# A helical minibinder against a primase-like DNA-binding domain

The target is a protein from Hyphomicrobium that contains a primase-like DNA-binding domain, and the sequence used here may represent only one domain of it. The binding site is a largely nonpolar surface formed by two helices and neighbouring strands and loops, with acidic residues at both ends.

Target sequence: MGDKVEELGWQVATFAADRLHPDEYSCVGSSAVWEAYLAWCRERHAVPLAFAVFHNEFEKVAEAVGMKRRQVGAHVNYDGVRVESTVTA

Starting binder: SPEERKLRFYILLYEFLQREYRKFLERNPGDSEEVRRRRAAFRRALRKVFRQVPIYARLFRRELRAAA

This is the structural model for those sequences.
Amino acid sequence: MGDKVEELGWQVATFAADRLHPDEYSCVGSSAVWEAYLAWCRERHAVPLAFAVFHNEFEKVAEAVGMKRRQVGAHVNYDGVRVESTVTA
Amino acid sequence: SPEERKLRFYILLYEFLQREYRKFLERNPGDSEEVRRRRAAFRRALRKVFRQVPIYARLFRRELRAAA
């Protein structure tokens, strides 16, 4: 009924659990996060969310886990975190 | 400290995952195949999260029981 909308948080948080790692010496841009998300979806044979939908939901997860975001022009950077773009074996 | 920030990151991620899992269970009562798959996925996600903070293996077990 509203399952698809309410499952957005689950999917994105699961992606975060798989691919985000705290790292005080790193930062990652929203485009790199998006690329990693696309790769993650491809490996799962899942249809990715539209970028704007993913980004909005990712912002909720990022805020919930205390990631420090910085707006840099048209881009967003997240400090103290790195992201894997592909599955490590 | 870096260790405290790492812990906070993974605990907060766990809490987010737990909230989403509980919403799913509320909308999908019973023990259907979808529920079984989501439970397995949730347990896998928890394993990944708490593997990063092994000092909190006790919290992982406690929270898994509470989520049941």
């Amino acid at each position: 009924m509203g399952d698809k909308v309410e499952e957005l948080g689950w999917q994105v948080a699961t992606f975060a659990a798989d691919r985000l790692h705290p790292d005080e010496y790193s930062c990652v841009g929203s485009s790199a996060v998006w690329e990693a998300y696309l790769a993650w979806c491809r490996e799962r044979h899942a249809v990715p969310l539209a970028f704007a939908v993913f980004h909005n939901e990712f912002e909720k997860v990022a805020e919930a886990v205390g990631m420090k975001r910085r707006q840099v022009g048209a881009h967003v950077n997240y400090d103290g975190v790195r992201v894997e773009s592909t599955v490590t074996a | 400290s870096p260790e405290e920030r790492k812990l906070r990151f993974y605990i907060l991620l766990y809490e987010f995952l737990q909230r989403e899992y509980r919403k799913f269970l509320e909308r999908n009562p019973g023990d259907s195949e979808e529920v079984r798959r989501r439970r397995a996925a949730f347990r896998r996600a928890l394993r990944k999260v708490f593997r990063q903070v092994p000092i909190y293996a006790r919290l992982f077990r406690r929270e898994l029981r509470a989520a049941a």

The binder's first helix lies along this surface, while its second helix reaches target Glu7, Trp10 and Asp18. All structures and binding outcomes here are predictions drawn from a modelled interface, not measurements. Each trial alters the working design, the best so far, and only improvements are carried forward.

## The nonpolar face and its margins

Trial 1 combines Phe9→Trp + Glu20→Ser. Binder Phe9 rests on target Pro22, Val65 and Met67, and binder Glu20 on target Gly9 and Trp10. Predicted binding is much weaker. The new tryptophan also reaches target Leu20 and Val81, while the serine only grazes Trp10. The larger ring may fit poorly, or the lost glutamate packing may matter.

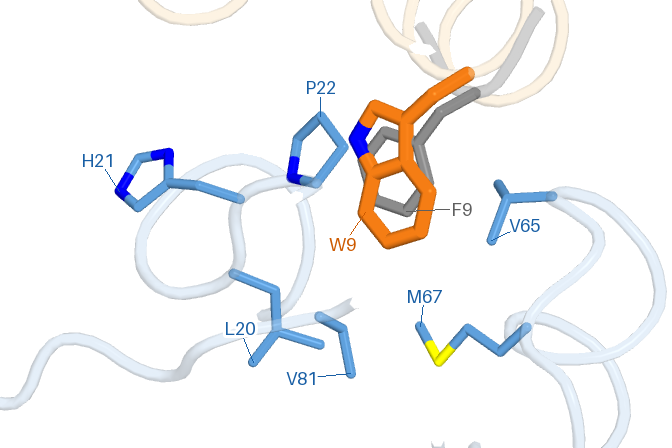
Phe9→Trp near target Leu20, Pro22, Val65, Met67 and Val81, with the old side chain in gray, the new one in orange and target residues in blue. Only one of the repeated predictions is pictured each time, with dashes for its possible hydrogen bonds; the discussion ignores those that don't recur across predictions.

Trial 2 makes Phe24→Ser + Gln52→Glu. Binder Phe24 brushes target Glu7, and Gln52, on the binder's second helix, has no stable contact. The predicted effect is negative. Neither new residue engages the target, and binder Lys48 trades its salt bridge and packing with target Asp18 for a hydrogen bond to that residue's backbone. Extra negative charge may be unwelcome near an acidic site, but the contacts give no clear cause.

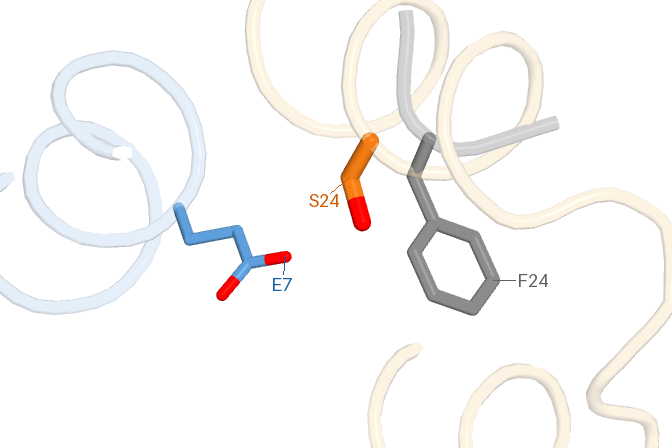
Phe24→Ser beside target Glu7.

Trial 3 pairs Phe9→Trp + Lys48→Asn, changing the ring that covers target Pro22, Val65 and Met67 and the lysine that pairs with target Asp18. The result is a large predicted loss. The tryptophan adds contacts with target Leu20 and His21, and the asparagine hydrogen-bonds to Asp18 without the charge attraction. Two poor results with tryptophan suggest that it is too bulky here, although neither trial isolates it.

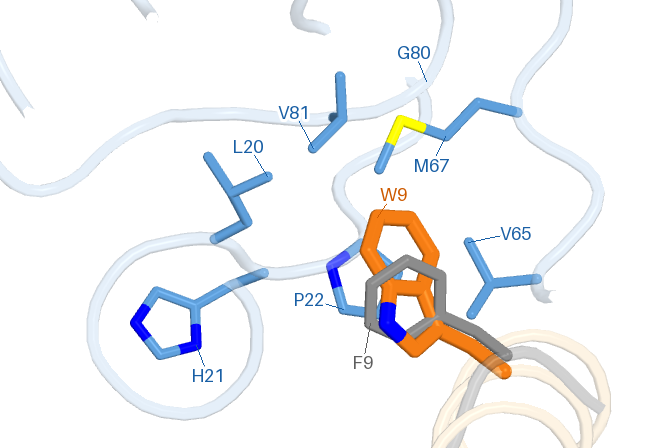
Phe9→Trp among target Leu20, His21, Pro22, Val65 and Met67.

Trial 4 is Leu17→Phe alone, at a binder position lying against target Trp10 and Ala13. The variant is a far poorer predicted binder. The ring keeps both partners and adds target Thr14, while distant binder Pro2 loses target Glu24. A rigid aromatic group probably fits this space less well than leucine, despite touching more.

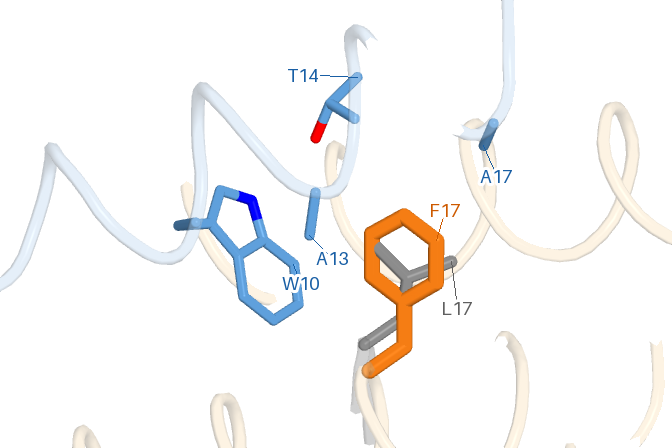
Leu17→Phe facing target Trp10, Ala13, Thr14 and Ala17.

## The rim near target Glu24 and Trp10

In trial 5, Arg5→Ala replaces a binder residue that forms a salt bridge with target Glu24. Predicted binding is essentially unchanged, and the working design keeps arginine. Alanine makes no lasting contact, so the bridge seems to contribute little, as is common for ion pairs exposed to water.

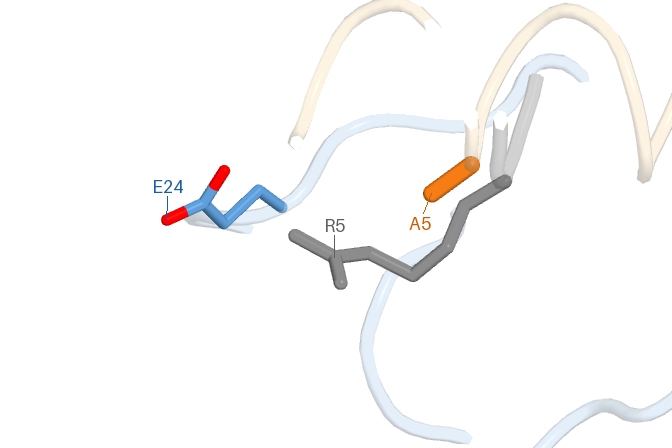
Arg5→Ala opposite target Glu24.

Trial 6, Tyr21→Gln, removes a binder ring that only skims target Trp10. The predicted effect is neutral, and the substitution is not kept. Glutamine stays clear of the target, suggesting that the glancing contact is dispensable.

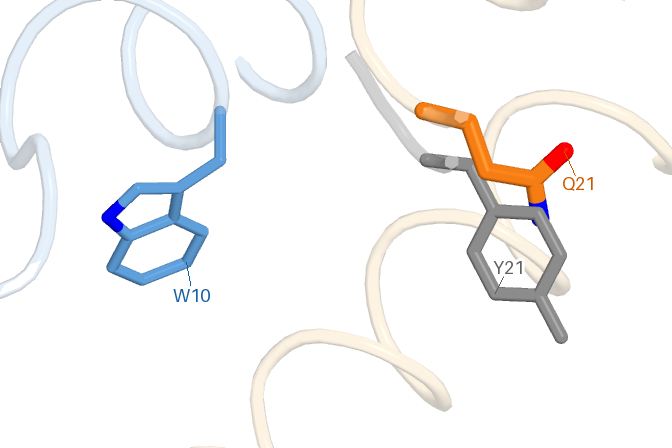
Tyr21→Gln near target Trp10.

## Along the binder's first helix

Trial 7 introduces Leu13→Ile + Leu17→Met. Binder Leu13 sits on target Ala16, Ala17 and Val65, and binder Leu17 on target Trp10 and Ala13. Predicted binding is reduced. Those contacts survive and the isoleucine adds Ala13, but the binder shifts: its Tyr10 moves from target Pro22 to Ala17, and its Arg38 leaves target Trp10. Side-chain shape evidently may matter even when nonpolar character is preserved.

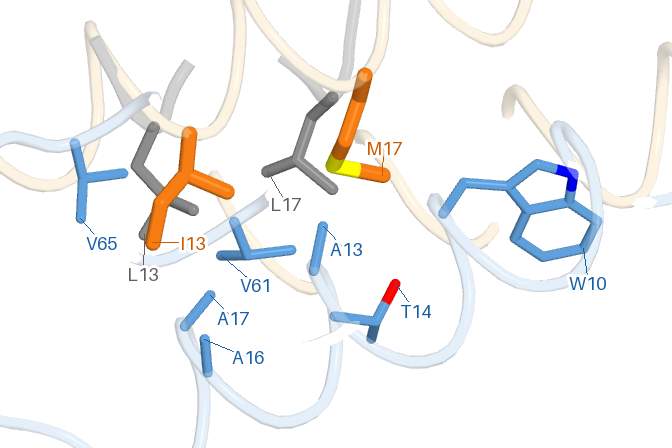
Leu13→Ile + Leu17→Met against target Trp10, Ala13, Ala16, Ala17 and Val65.

Trial 8 makes Leu13→Trp + Arg38→Asn. The leucine covers target Ala16, Ala17 and Val65, while the arginine pairs with target Glu7 and lies on Trp10. The predicted effect is strongly negative. The binder can no longer be placed reliably, so no new contacts can be described. Crowding by tryptophan and loss of the salt bridge are both plausible causes.

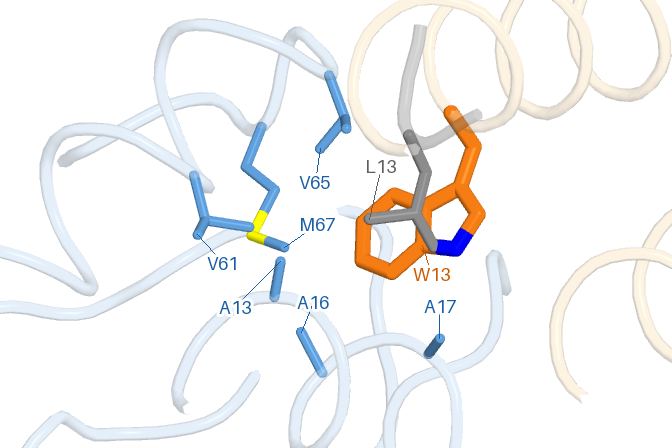
Leu13→Trp with target Ala13, Ala16, Ala17, Val61, Val65 and Met67.

Trial 9 tests Pro2→His + Tyr21→Phe, where the proline touches target Glu24 and the tyrosine lightly meets target Trp10. Predicted binding is weaker. Histidine adds a hydrogen bond to Glu24 and phenylalanine settles against Trp10, so the contacts do not explain the loss.

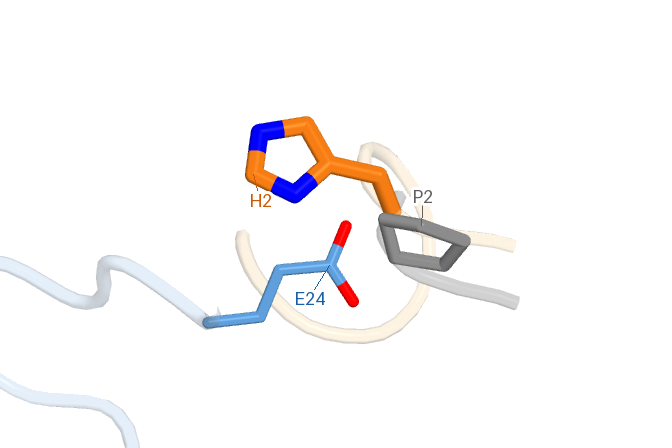
Pro2→His beside target Glu24.

Trial 10, Leu17→Gln, returns to the binder leucine over target Trp10 and Ala13. A large predicted loss follows, with no dependable model of the bound arrangement. Burying a polar amide on this nonpolar patch is probably costly. Taken with the phenylalanine result, this suggests that the position needs both leucine's hydrophobicity and its shape.

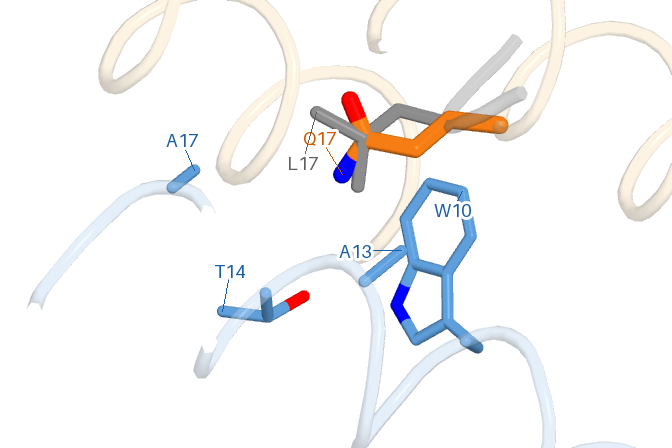
Leu17→Gln with target Trp10, Ala13, Thr14 and Ala17.

Trial 11 joins Leu13→Phe + Glu20→Leu. The original leucine contacts target Ala16, Ala17 and Val65, and the glutamate contacts target Gly9 and Trp10. Predicted binding stays about level, so neither substitution is kept. The phenylalanine also reaches target Val61, the new leucine just brushes target Gly9 and Ala13, and binder Phe16 loses Ala13. Position 13 may tolerate a single ring, though opposing effects could be cancelling.

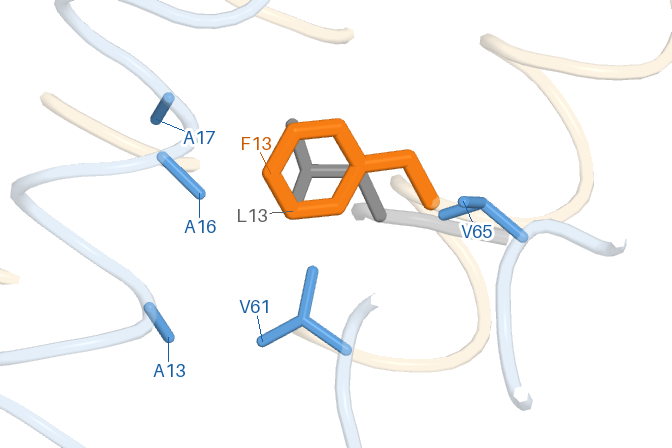
Leu13→Phe among target Ala13, Ala16, Ala17, Val61 and Val65.

Trial 12 is Phe16→Leu. This binder ring spans two target helices, touching Gly9 and Ala13 on one and Val61 and Ala64 on the other. Predicted binding is improved, and Leu16 enters the working design. Leucine gives up Gly9 but retains the other partners. The smaller side chain probably sits more comfortably between the helices.

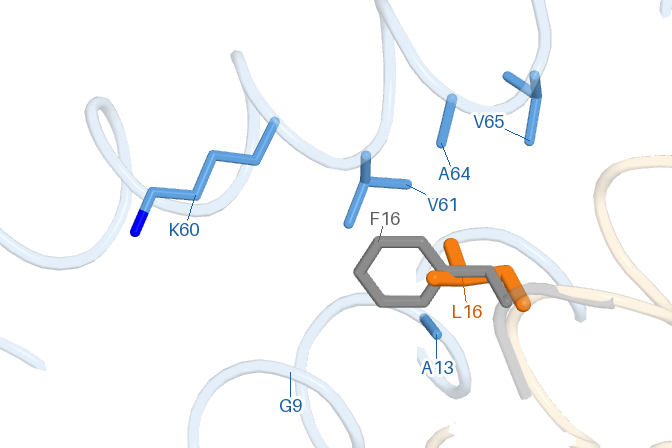
Phe16→Leu between target Gly9, Ala13, Val61 and Ala64.

## The binder's second helix and the surrounding contacts

Trial 13 puts Ala41→Val into the design carrying Leu16. The alanine makes only faint contact with target Trp10. The variant is a poorer predicted binder. Valine presses on Trp10, but binder Leu17 loses its contact with that ring, so the added bulk may disturb more useful packing.

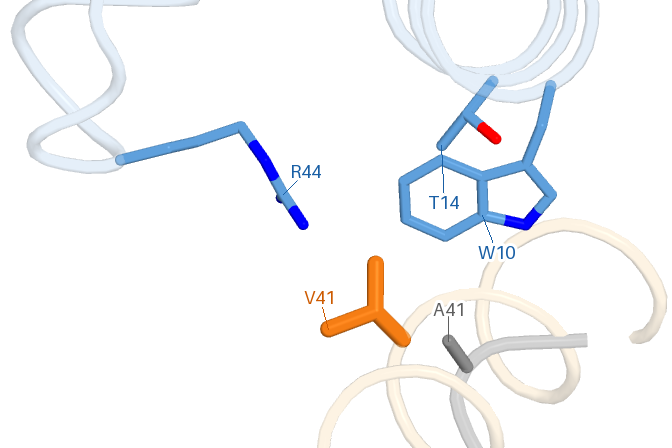
Ala41→Val near target Trp10, Thr14 and Arg44.

Trial 14 combines Leu16→Ile + Ala41→Met. The leucine rests on target Ala13, Val61 and Ala64, and the alanine lies at the edge of target Trp10. The outcome is a predicted loss. Isoleucine no longer meets Ala13, and methionine lies against Trp10. Either isoleucine's branching near the backbone or the bulk at position 41 could be responsible.

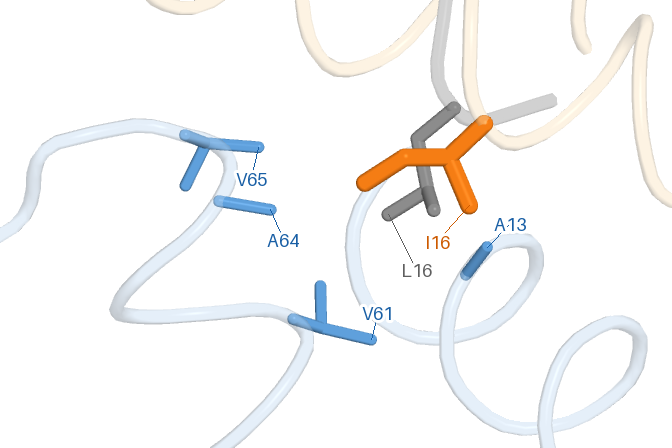
Leu16→Ile facing target Ala13, Val61, Ala64 and Val65.

Trial 15 makes Pro2→Ile + Arg38→Phe. The proline touches target Glu24, and the arginine engages target Glu7 and Trp10. Predicted binding is sharply reduced. Packing against Glu24 and Trp10 persists, but the salt bridge disappears and binder Glu34 now lies close to target Glu7. Exchanging attraction for repulsion is a likely cause, although the isoleucine may contribute.

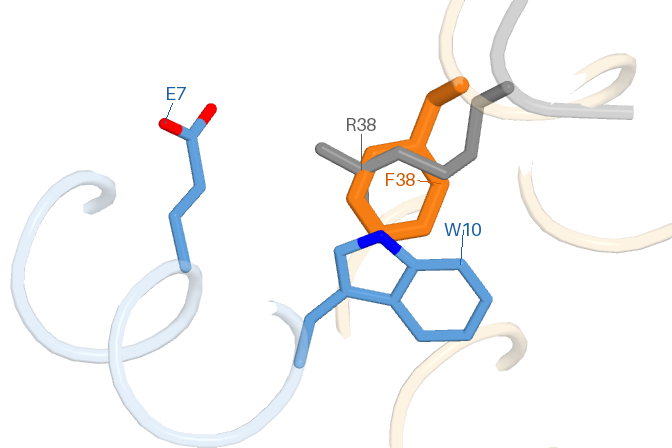
Arg38→Phe beside target Glu7 and Trp10.

Trial 16, Ala41→Leu, again replaces the methyl group bordering target Trp10. The predicted effect is negative. The new leucine finds no consistent partner, and binder Leu17 once more loses Trp10. Every larger residue tried at position 41 accompanies a predicted loss, which suggests that there is little room.

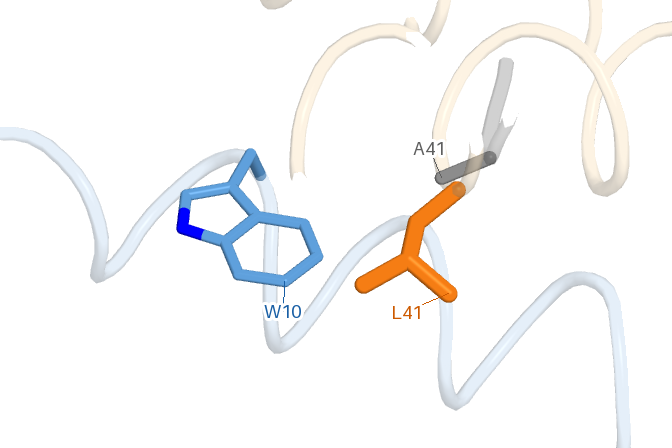
Ala41→Leu near target Trp10.

Trial 17 pairs Arg5→His + Phe42→Leu. The arginine forms its salt bridge with target Glu24, and the phenylalanine leans on target Trp10. Predicted binding is stronger, and both substitutions are kept. Histidine nestles against target Pro22, Asp23, Glu24 and Gly80 and hydrogen-bonds to the Gly80 backbone, whereas the leucine has no stable target contact.

Elsewhere, binder Ala41 closes onto Trp10, binder Arg27 gains a salt bridge with target Asp3, and binder Lys48 leaves target Asp18 for the backbone of Ala17. The gain may come from the histidine's fit, from easier packing around Trp10, or from both.

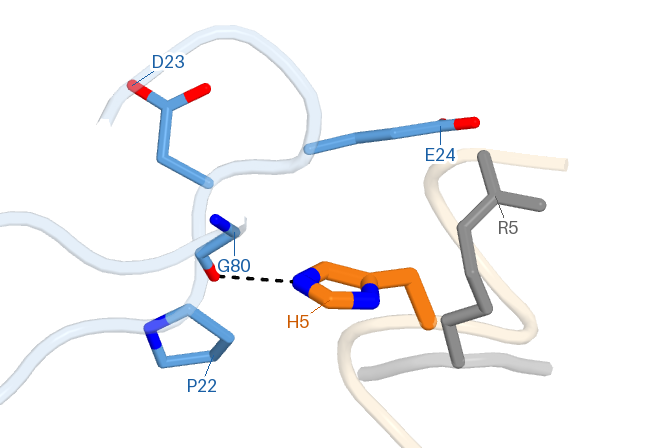
Arg5→His among target Pro22, Asp23, Glu24 and Gly80.

## The interface as a whole

The best design carries Arg5→His + Phe16→Leu + Phe42→Leu. It is a far better predicted binder than the starting design, and its interface is modelled with confidence.

Final binder: SPEEHKLRFYILLYELLQREYRKFLERNPGDSEEVRRRRAALRRALRKVFRQVPIYARLFRRELRAAA

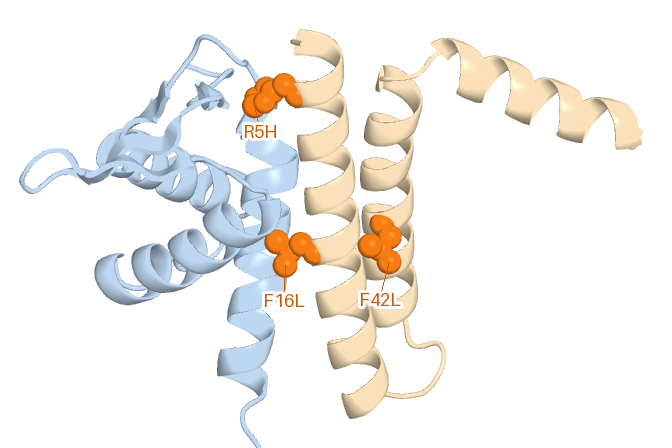
The final complex, with the target in pale blue, the binder in pale orange and the side chains that differ from the start as orange spheres.

The predictions favor a stripe of moderately sized nonpolar side chains on the binder's first helix. The clearest evidence is for Leu17 over target Trp10 and Ala13, and for Leu16 against target Ala13, Val61 and Ala64. Paired substitutions also support keeping binder Phe9 on target Pro22 and Val65, and leucine or possibly phenylalanine at binder position 13.

Around this stripe, the favored design places its Arg27 and Arg38 at the target's acidic patch of Asp3, Glu6 and Glu7, and keeps a small alanine at position 41. Binder His5 and Leu42 are favored as a pair, with their separate contributions unknown.

The predictions argue against an aromatic or polar residue at binder position 17 and added bulk at 41. Less certainly, they argue against tryptophan at 9 or 13 and removal of the positive charge at 38. On this surface, they favor side chains that fit the available space over those that simply touch more of the target.